Designing a nanobody against copper resistance protein CopC

The chemical problem at this site on CopC from Saccharobesus litoralis is that greasy and polar groups sit side by side. Flexible methionines and a leucine share the surface with asparagines, histidines and loop backbone, so a binder has to cover the hydrophobic side chains without stranding the hydrogen-bonding groups beside them. None of the binders here has been made or tested; structures and outcomes alike are computed.

The target sequence is: MKKLLTLLFTLTITFSALGHAKLEAITPSNNAMLMHSPKELALSFNHAVKAVKVVLKKKKGQVVNFSFKPSKHAQKQFKWALPKLSPAMYEVEWTILGSDGHKIKGSSEFMVH

The starting nanobody is: EVQLVESGGGLVQTGDSLRLSCAASGSTSGIRIMAWFRQAPGKQRELVARVKSDGDTYYADFAKVRFTISRDTAKQTVYLQMSSLRPEDTAVYYCAVGVRRTTYWGQGTQVTVSS

Here is the predicted structure of the unmutated complex.
């Protein structure tokens, strides 16, 4: 039960000269031109973050429901299954909360044909 | 397995025209979409225009009037005719093609528009 926790007894605040959290990878990639509906949306960050809001929408309108829920815990990688997407241009918008308490927003686009 | 070679970029003056070319080679029979993107310094890469194998075209709002995308299927070449160029059109222009679930990218050609 607590045996693994004792191995992590070092509580040192390491001073990180690293900047704010940044997106390392997104699937589908930015500007991807897909001939088939992608099966998943995935985000990967350089630091653990909480996903506060992630929205997928057609460029000119409708939000696509993929059962997003804000994360309870910080993590570096997020994946969501997607419903079948019709041919259109899509935009992903995200808001994350970094460990420093700041919210960071980003967006990415892809096309389904 | 698709290689893309852009050409036609250069330094021009405001109001000039340029024609960009992009030749695709390798496993080209599966190409369904050919497109031009651009990336200005410090900005995200953005779509300029794309053409599908059925001839359907799409243009970004900034490109609708001044730019024309076309495709020569026999040569597997996509063109971007740019007219009435402005300094804000200064960017690296990238060719891209869509094959199944993969997007292939060229290395880009620089277009610089002086005032």
């Amino acid at each position: 039960m607590k045996k693994l926790l004792t191995l992590l007894f070092t509580l040192t605040i390491t001073f990180s000269a690293l900047g704010h959290a940044k997106l390392e990878a997104i699937t589908p990639s930015n500007n991807a031109m897909l001939m088939h509906s992608p099966k998943e949306l995935a985000l990967s960050f350089n630091h653990a973050v909480k996903a506060v809001k992630v929205v997928l929408k057609k460029k000119k309108g409708q939000v696509v429901n993929f059962s997003f829920k804000p994360s309870k815990h910080a993590q570096k990688q997020f994946k969501w299954a997607l419903p079948k997407l019709s041919p259109a241009m899509y935009e992903v918008e995200w808001t994350i909360l970094g460990s420093d308490g700041h919210k960071i927003k980003g967006s990415s686009e892809f096309m389904v044909h | 397995e698709v290689q893309l070679v852009e050409s036609g970029g250069g330094l021009v003056q405001t109001g000039d025209s340029l024609r960009l070319s992009c030749a695709a080679s390798g496993s080209t029979s599966g190409i369904r979409i050919m497109a031009w993107f651009r990336q200005a310094p410090g900005k995200q890469r953005e779509l300029v225009a794309r053409v599908k194998s059925d001839g359907d075209t799409y243009y970004a709002d900034f490109a609708k009037v001044r730019f024309t995308i076309s495709r020569d299927t026999a040569k597997q070449t996509v063109y971007l005719q740019m007219s009435s160029l402005r300094p804000e059109d200064t960017a690296v222009y990238y060719c891209a093609v869509g094959v199944r679930r993969t997007t292939y990218w060229g290395q880009g050609t620089q277009v610089t528009v002086s005032s």

Numbering runs sequentially along each chain, with no antibody scheme. All mutations are in the binder, and each variant is built on and compared with the working design, meaning the best so far.

At the outset, the binder's CDR1 lies against target Met33, Met35 and His113, while its CDR2 reaches His113 and Met89. CDR3 hydrogen-bonds to the target backbone at Met33 and Met35, and the framework adds contacts with Asn31, Met33, Met89 and Met111.

A35I, in CDR1, is predicted to destabilize the complex. The binder's alanine rests against target Met33, and with isoleucine there the model finds no reliable binding arrangement. A branched side chain probably needs more room than this spot offers. The starting design stays.

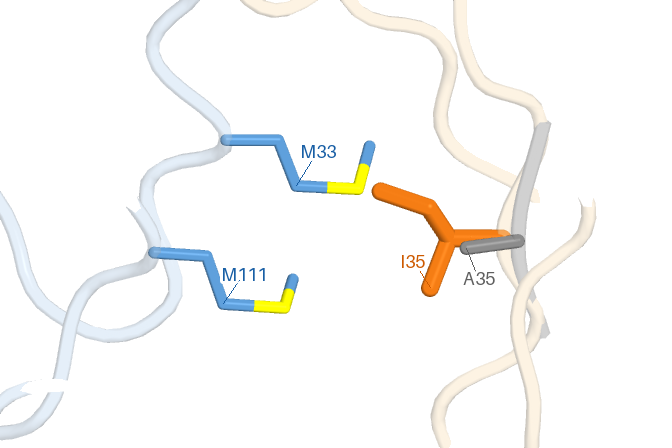
A35I laid onto the earlier design's pose near target Met33 and Met111, with the old side chain gray, the new one orange and target residues blue. Here and below, any dashes link polar atoms that lie close in one sampled model; the text counts only contacts that most of the models share.

I33Y in CDR1, together with R100G in CDR3, likely gives a worse interface, and the binder can no longer be placed with confidence. Its Ile33 had contacted target Met33, Met35 and His113, and its Arg100 had paired backbone to backbone with Met35. Tyrosine may crowd the first spot or glycine may loosen the second; the pair cannot tell us which.

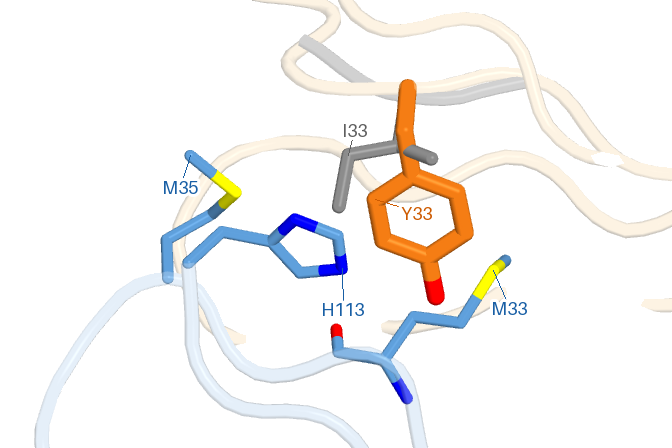
I33Y laid onto the earlier design's pose, with target Met33, Met35 and His113.

If R32K in CDR1 and K52H in CDR2 are applied, binding is expected to go down. The binder's Arg32 lay against target Met35, and its Lys52 just grazed His113. The variant has no well-defined pose, so the contacts do not explain the loss, and neither mutation is kept.

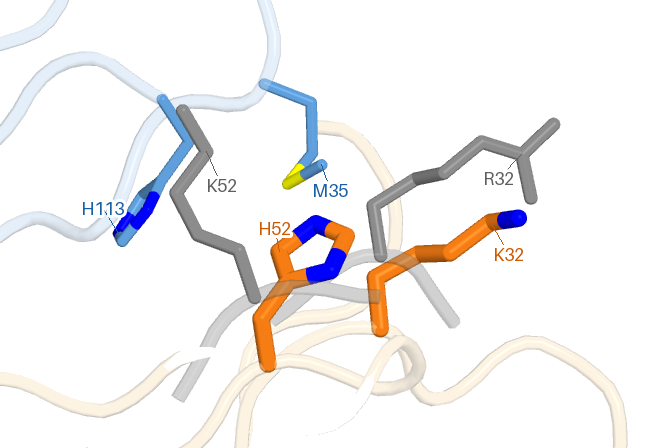
R32K and K52H, with target Met35 and His113.

In terms of predicted binding, T102S in CDR3 is neither a gain nor a loss. Threonine and serine both only brush target Met33, so the missing methyl group apparently does little. The working design keeps threonine.

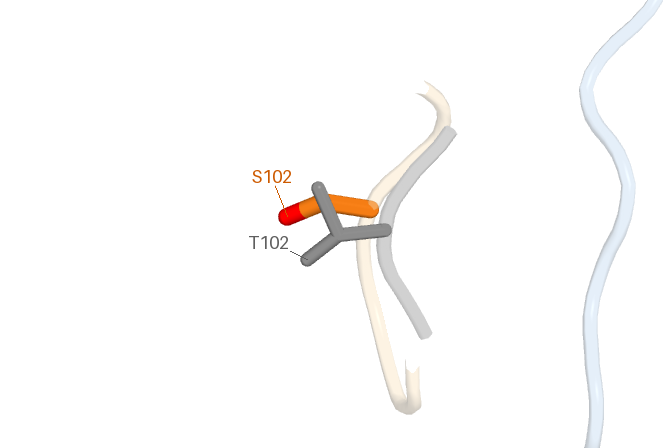
T102S, with no target residue close enough to be drawn.

R32F in CDR1 likely makes a far better binder. Where arginine contacted only target Met35, phenylalanine lies against Leu34, Met35 and His113. A flat, uncharged ring plausibly suits this group, since it can cover the aliphatic side chains and meet the histidine without bringing a charge into the interface. This becomes the working design.

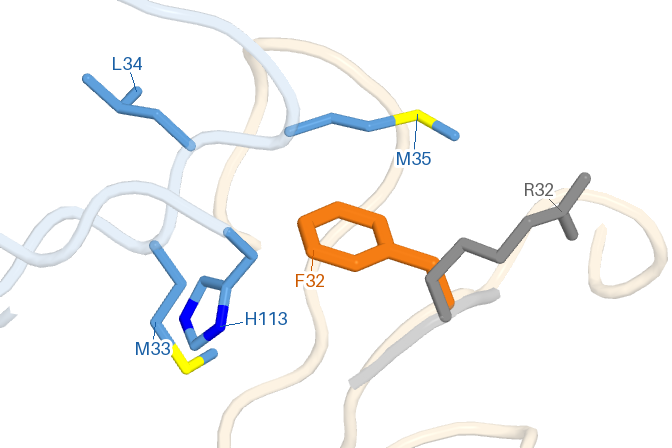
R32F, with target Met33, Leu34, Met35 and His113.

With R50Y in CDR2, modelled binding deteriorates sharply. The tyrosine keeps arginine's contact with target His113 and adds Met111, but the binder's framework Arg45 loses its hydrogen bond to the backbone of target Asn30. Touching more residues is evidently not enough; a rigid ring may fit here less well than a flexible, charged chain. Arginine stays.

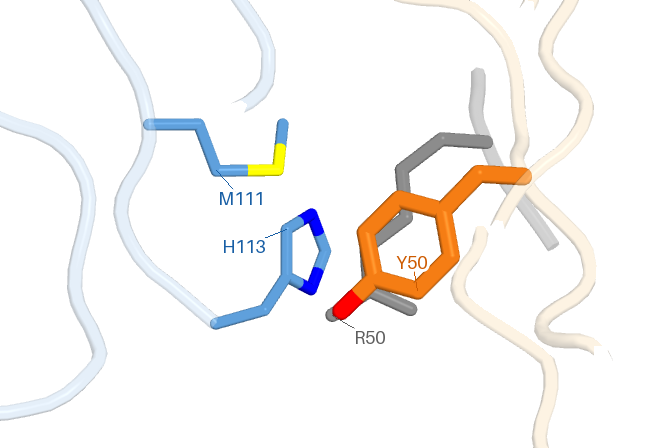
R50Y, with target Met111 and His113.

I33V in CDR1 is predicted to stabilize the complex. Valine meets target Met33 and His113, just as isoleucine does in the working design, and the gains appear nearby. The binder's Arg50 now contacts target Met111 and hydrogen-bonds to His113, and its Lys52 settles against His113 too. Trimming a carbon may let CDR2 come closer.

The mutation is carried forward even though it also loses the bond from binder Arg45 to target Asn30, which suggests that this bond alone does not account for the R50Y result.

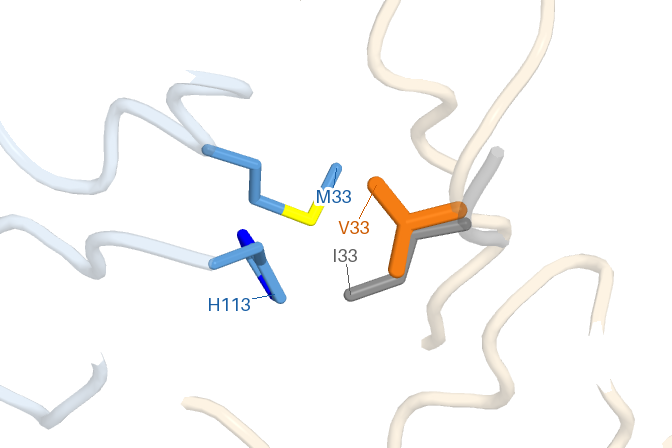
I33V, with target Met33 and His113.

F32S with V33P, both in CDR1, likely makes the interface far worse, and no dependable pose remains. Serine gives up the ring that covered target Leu34, Met35 and His113. Proline replaces the valine against Met33 and His113, restricting the backbone and removing its amide hydrogen. Either could be responsible, and both are dropped.

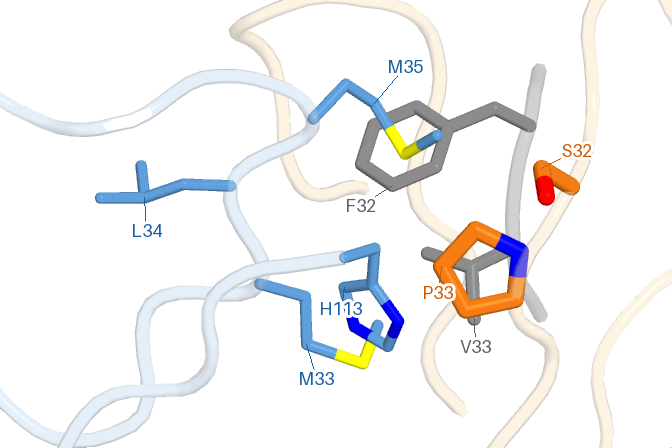
F32S and V33P, with target Met33, Leu34, Met35 and His113.

If V33T in CDR1 and R50W in CDR2 go in together, binding is expected to fall steeply. The model cannot settle on a complex. Threonine puts a hydroxyl where valine offered a methyl group near target Met33, while tryptophan replaces the arginine that hydrogen-bonded to His113. The result echoes R50Y, though threonine may share the blame. The working design is unchanged.

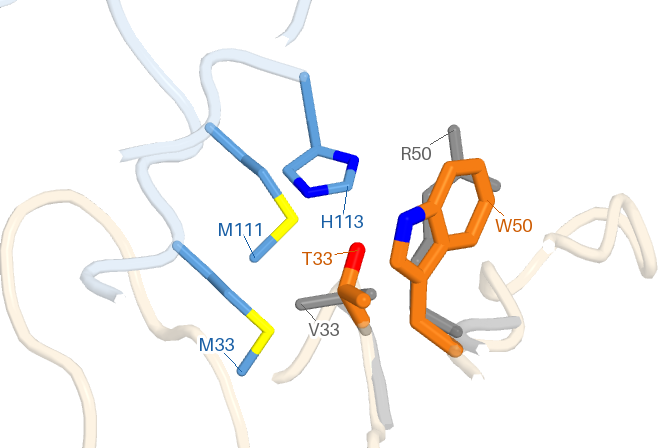
V33T and R50W, with target Met33, Met111 and His113.

For predicted binding, Y58I in CDR2 plus R101L in CDR3 is an improvement. The binder's Arg101 hardly reached target Leu34, whereas leucine sits against both Leu34 and His36. Its Tyr58 had been contacting target Met111, but isoleucine makes no lasting contact. Elsewhere, binder Arg45 regains its bond to target Asn30, and binder Arg50 loses its packing against His113 while keeping the hydrogen bond.

The new hydrophobic contact is a tempting explanation, but neither mutation is tested alone. Both join the working design.

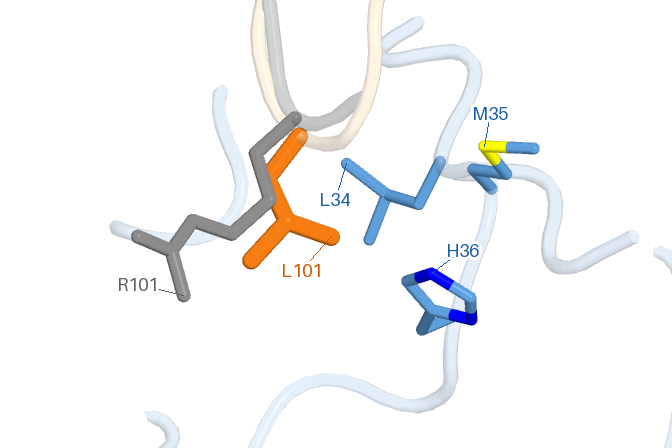
R101L, with target Leu34, Met35 and His36.

V33L in CDR1 likely gives a poorer binder. Valine by now contacts only target Met33, and leucine adds His113. In exchange, the binder's Arg50 comes off target Met111 and its Lys52 comes off His113. As with isoleucine, the larger side chain seems to get in the way of CDR2, so valine stays.

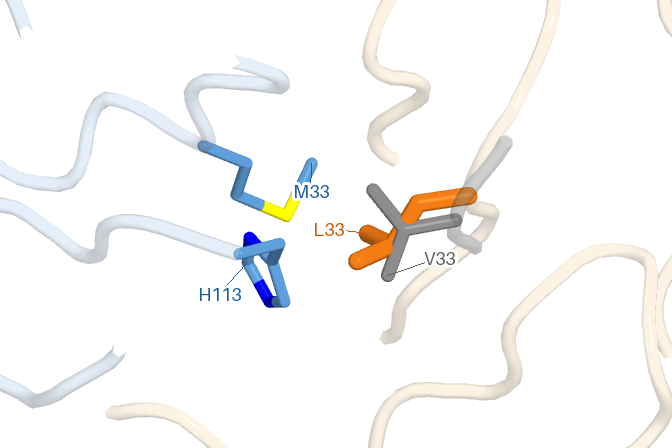
V33L, with target Met33 and His113.

With A35G in CDR1 and L101M in CDR3, modelled binding improves. Glycine retains only a faint contact with target Met33, where alanine pressed against it. The binder's methionine keeps leucine's contacts with target Leu34 and His36 and extends to Pro38. Extra room at one spot, longer hydrophobic reach at the other, or both could explain the gain. Both are carried forward.

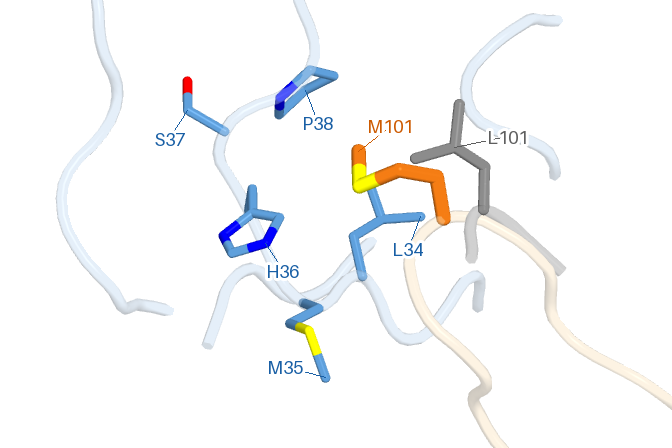
L101M, with target Leu34, Met35, His36, Ser37 and Pro38.

R100M in CDR3 is predicted to leave the stability of the complex about the same. Both residues make the same backbone-to-backbone hydrogen bond with target Met35. A main-chain contact can survive a change of side chain, which is probably why losing the charge matters so little. Arginine is retained.

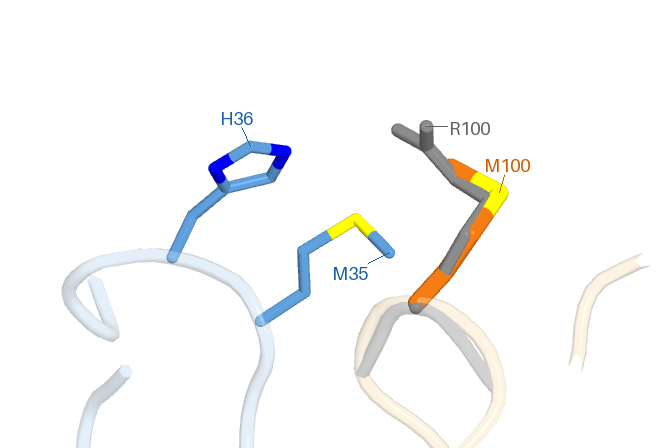
R100M, with target Met35 and His36.

The interface with G98M in CDR3 is likely far worse. The binder's glycine only skims target Met33, yet methionine in its place leaves no convincing complex. A position with little contact need not have spare room: a side chain here may collide with the target or disturb a loop shape that glycine allows. Glycine stays.

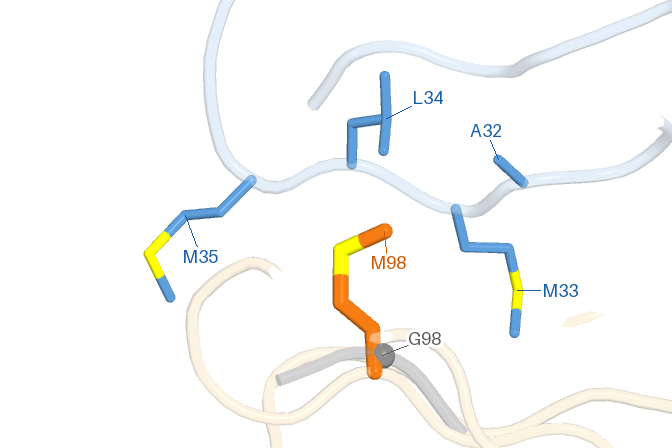
G98M laid onto the earlier design's pose, with target Ala32, Met33, Leu34 and Met35.

If T102I is applied in CDR3, binding is expected to stay roughly flat. Isoleucine is as marginal against target Met33 as threonine, and the binder's framework Gln44 loses a hydrogen bond to target Ser107 without evident cost. Given the serine result too, this side chain seems peripheral. The mutation is not adopted.

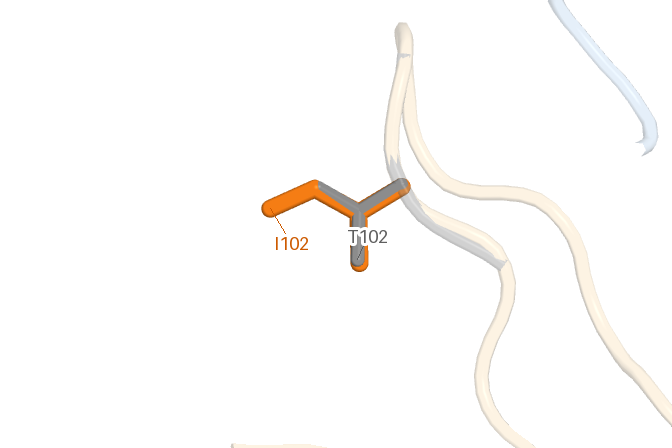
T102I, with no target residue near enough to be drawn.

In predicted binding, G35R in CDR1 is a large step backward. A residue that only grazed target Met33 becomes long and charged, and the model loses any clear placement for the binder. Together with A35I, this suggests a cramped spot where bulk is unwelcome, whether greasy or polar. Glycine is kept.

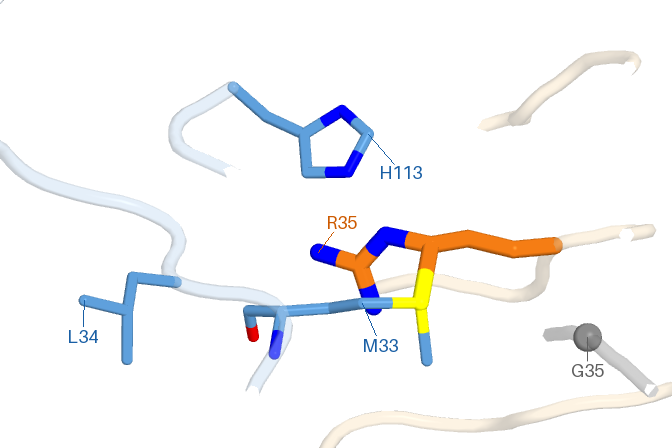
G35R, with target Met33, Leu34 and His113.

G35K in CDR1 with K52Y in CDR2 likely makes a much poorer binder, again without a trustworthy pose. Lysine brings length and charge to the spot beside target Met33, and tyrosine replaces the lysine lying against His113. The first change resembles G35R and could suffice, so we learn little about the tyrosine. Neither is kept.

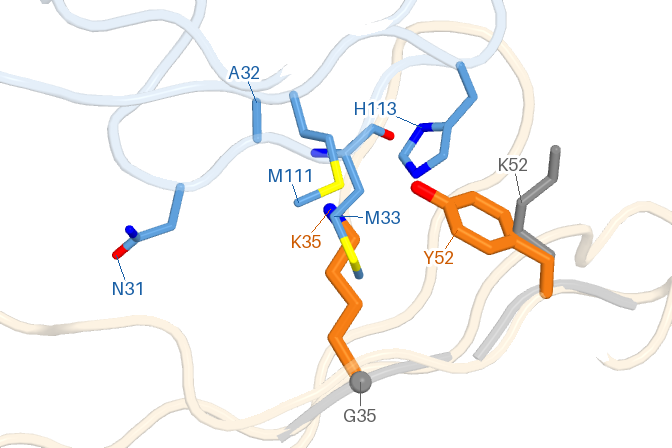
G35K and K52Y laid onto the earlier design's pose, with target residues including Met33, Met111 and His113.

With G98D and T103I, both in CDR3, modelled binding deteriorates badly, and no consistent arrangement emerges. Aspartate adds a charged side chain near target Met33, at a position that did not tolerate methionine. Isoleucine removes the hydroxyl of binder Thr103, the likely source of its hydrogen bond to the Met33 backbone. Their effects cannot be separated, and both are dropped.

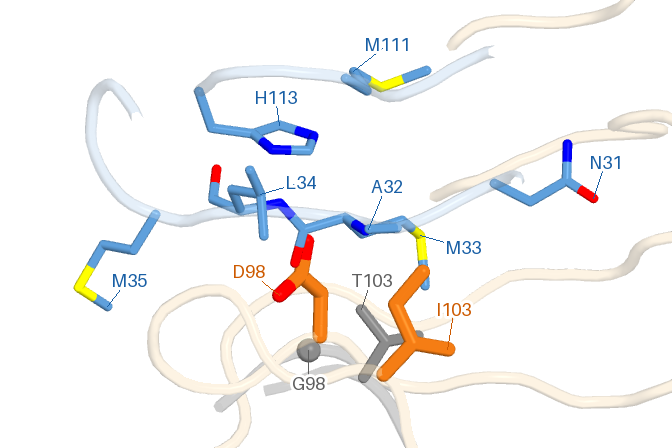
G98D and T103I laid onto the earlier design's pose, with target residues including Ala32, Met33, Leu34 and Met35.

The best design overall is the one that took on A35G and L101M. Relative to the start it carries R32F, I33V, A35G, Y58I and R101M. It is predicted to bind far better, and its interface is modelled with confidence.

Its sequence is: EVQLVESGGGLVQTGDSLRLSCAASGSTSGIFVMGWFRQAPGKQRELVARVKSDGDTIYADFAKVRFTISRDTAKQTVYLQMSSLRPEDTAVYYCAVGVRMTTYWGQGTQVTVSS

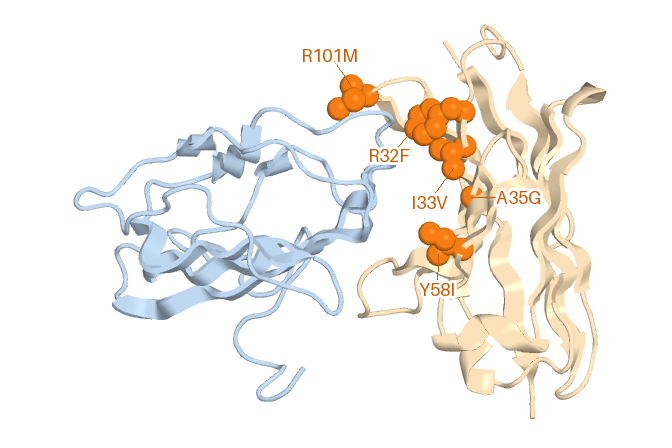
The whole final complex, with the target pale blue, the binder pale orange and side chains that differ from the start as orange spheres.

So what does this target want? The predictions favor hydrophobic cover for its loop from Met33 to Pro38. The clearest case is phenylalanine at binder position 32, against target Leu34, Met35 and His113. Methionine at binder position 101 covers target Leu34, His36 and Pro38, although its benefit is seen only alongside another mutation.

Near target Met33, the predictions favor small residues: valine over isoleucine or leucine at binder position 33, and glycine at 35 and 98. Alanine also fits at 35, but every larger residue tried at 35 or 98 comes with a predicted loss. At binder position 50 they favor arginine, which lies against target Met111 and hydrogen-bonds to His113, over an aromatic ring. Lys52 sits alongside it.

The favored model also keeps the bonds from binder Arg100 and Thr103 to the target backbone, with some side-chain freedom at binder positions 100 and 102. Its framework contributes contacts that were never mutated: Phe37, Arg45 and Trp105 around target Asn31, Gln44 at Ser107, Leu47 on Met89, and a salt bridge from Asp61 to target Lys60. What the predictions most consistently advise against is adding bulk where the binder passes close to target Met33.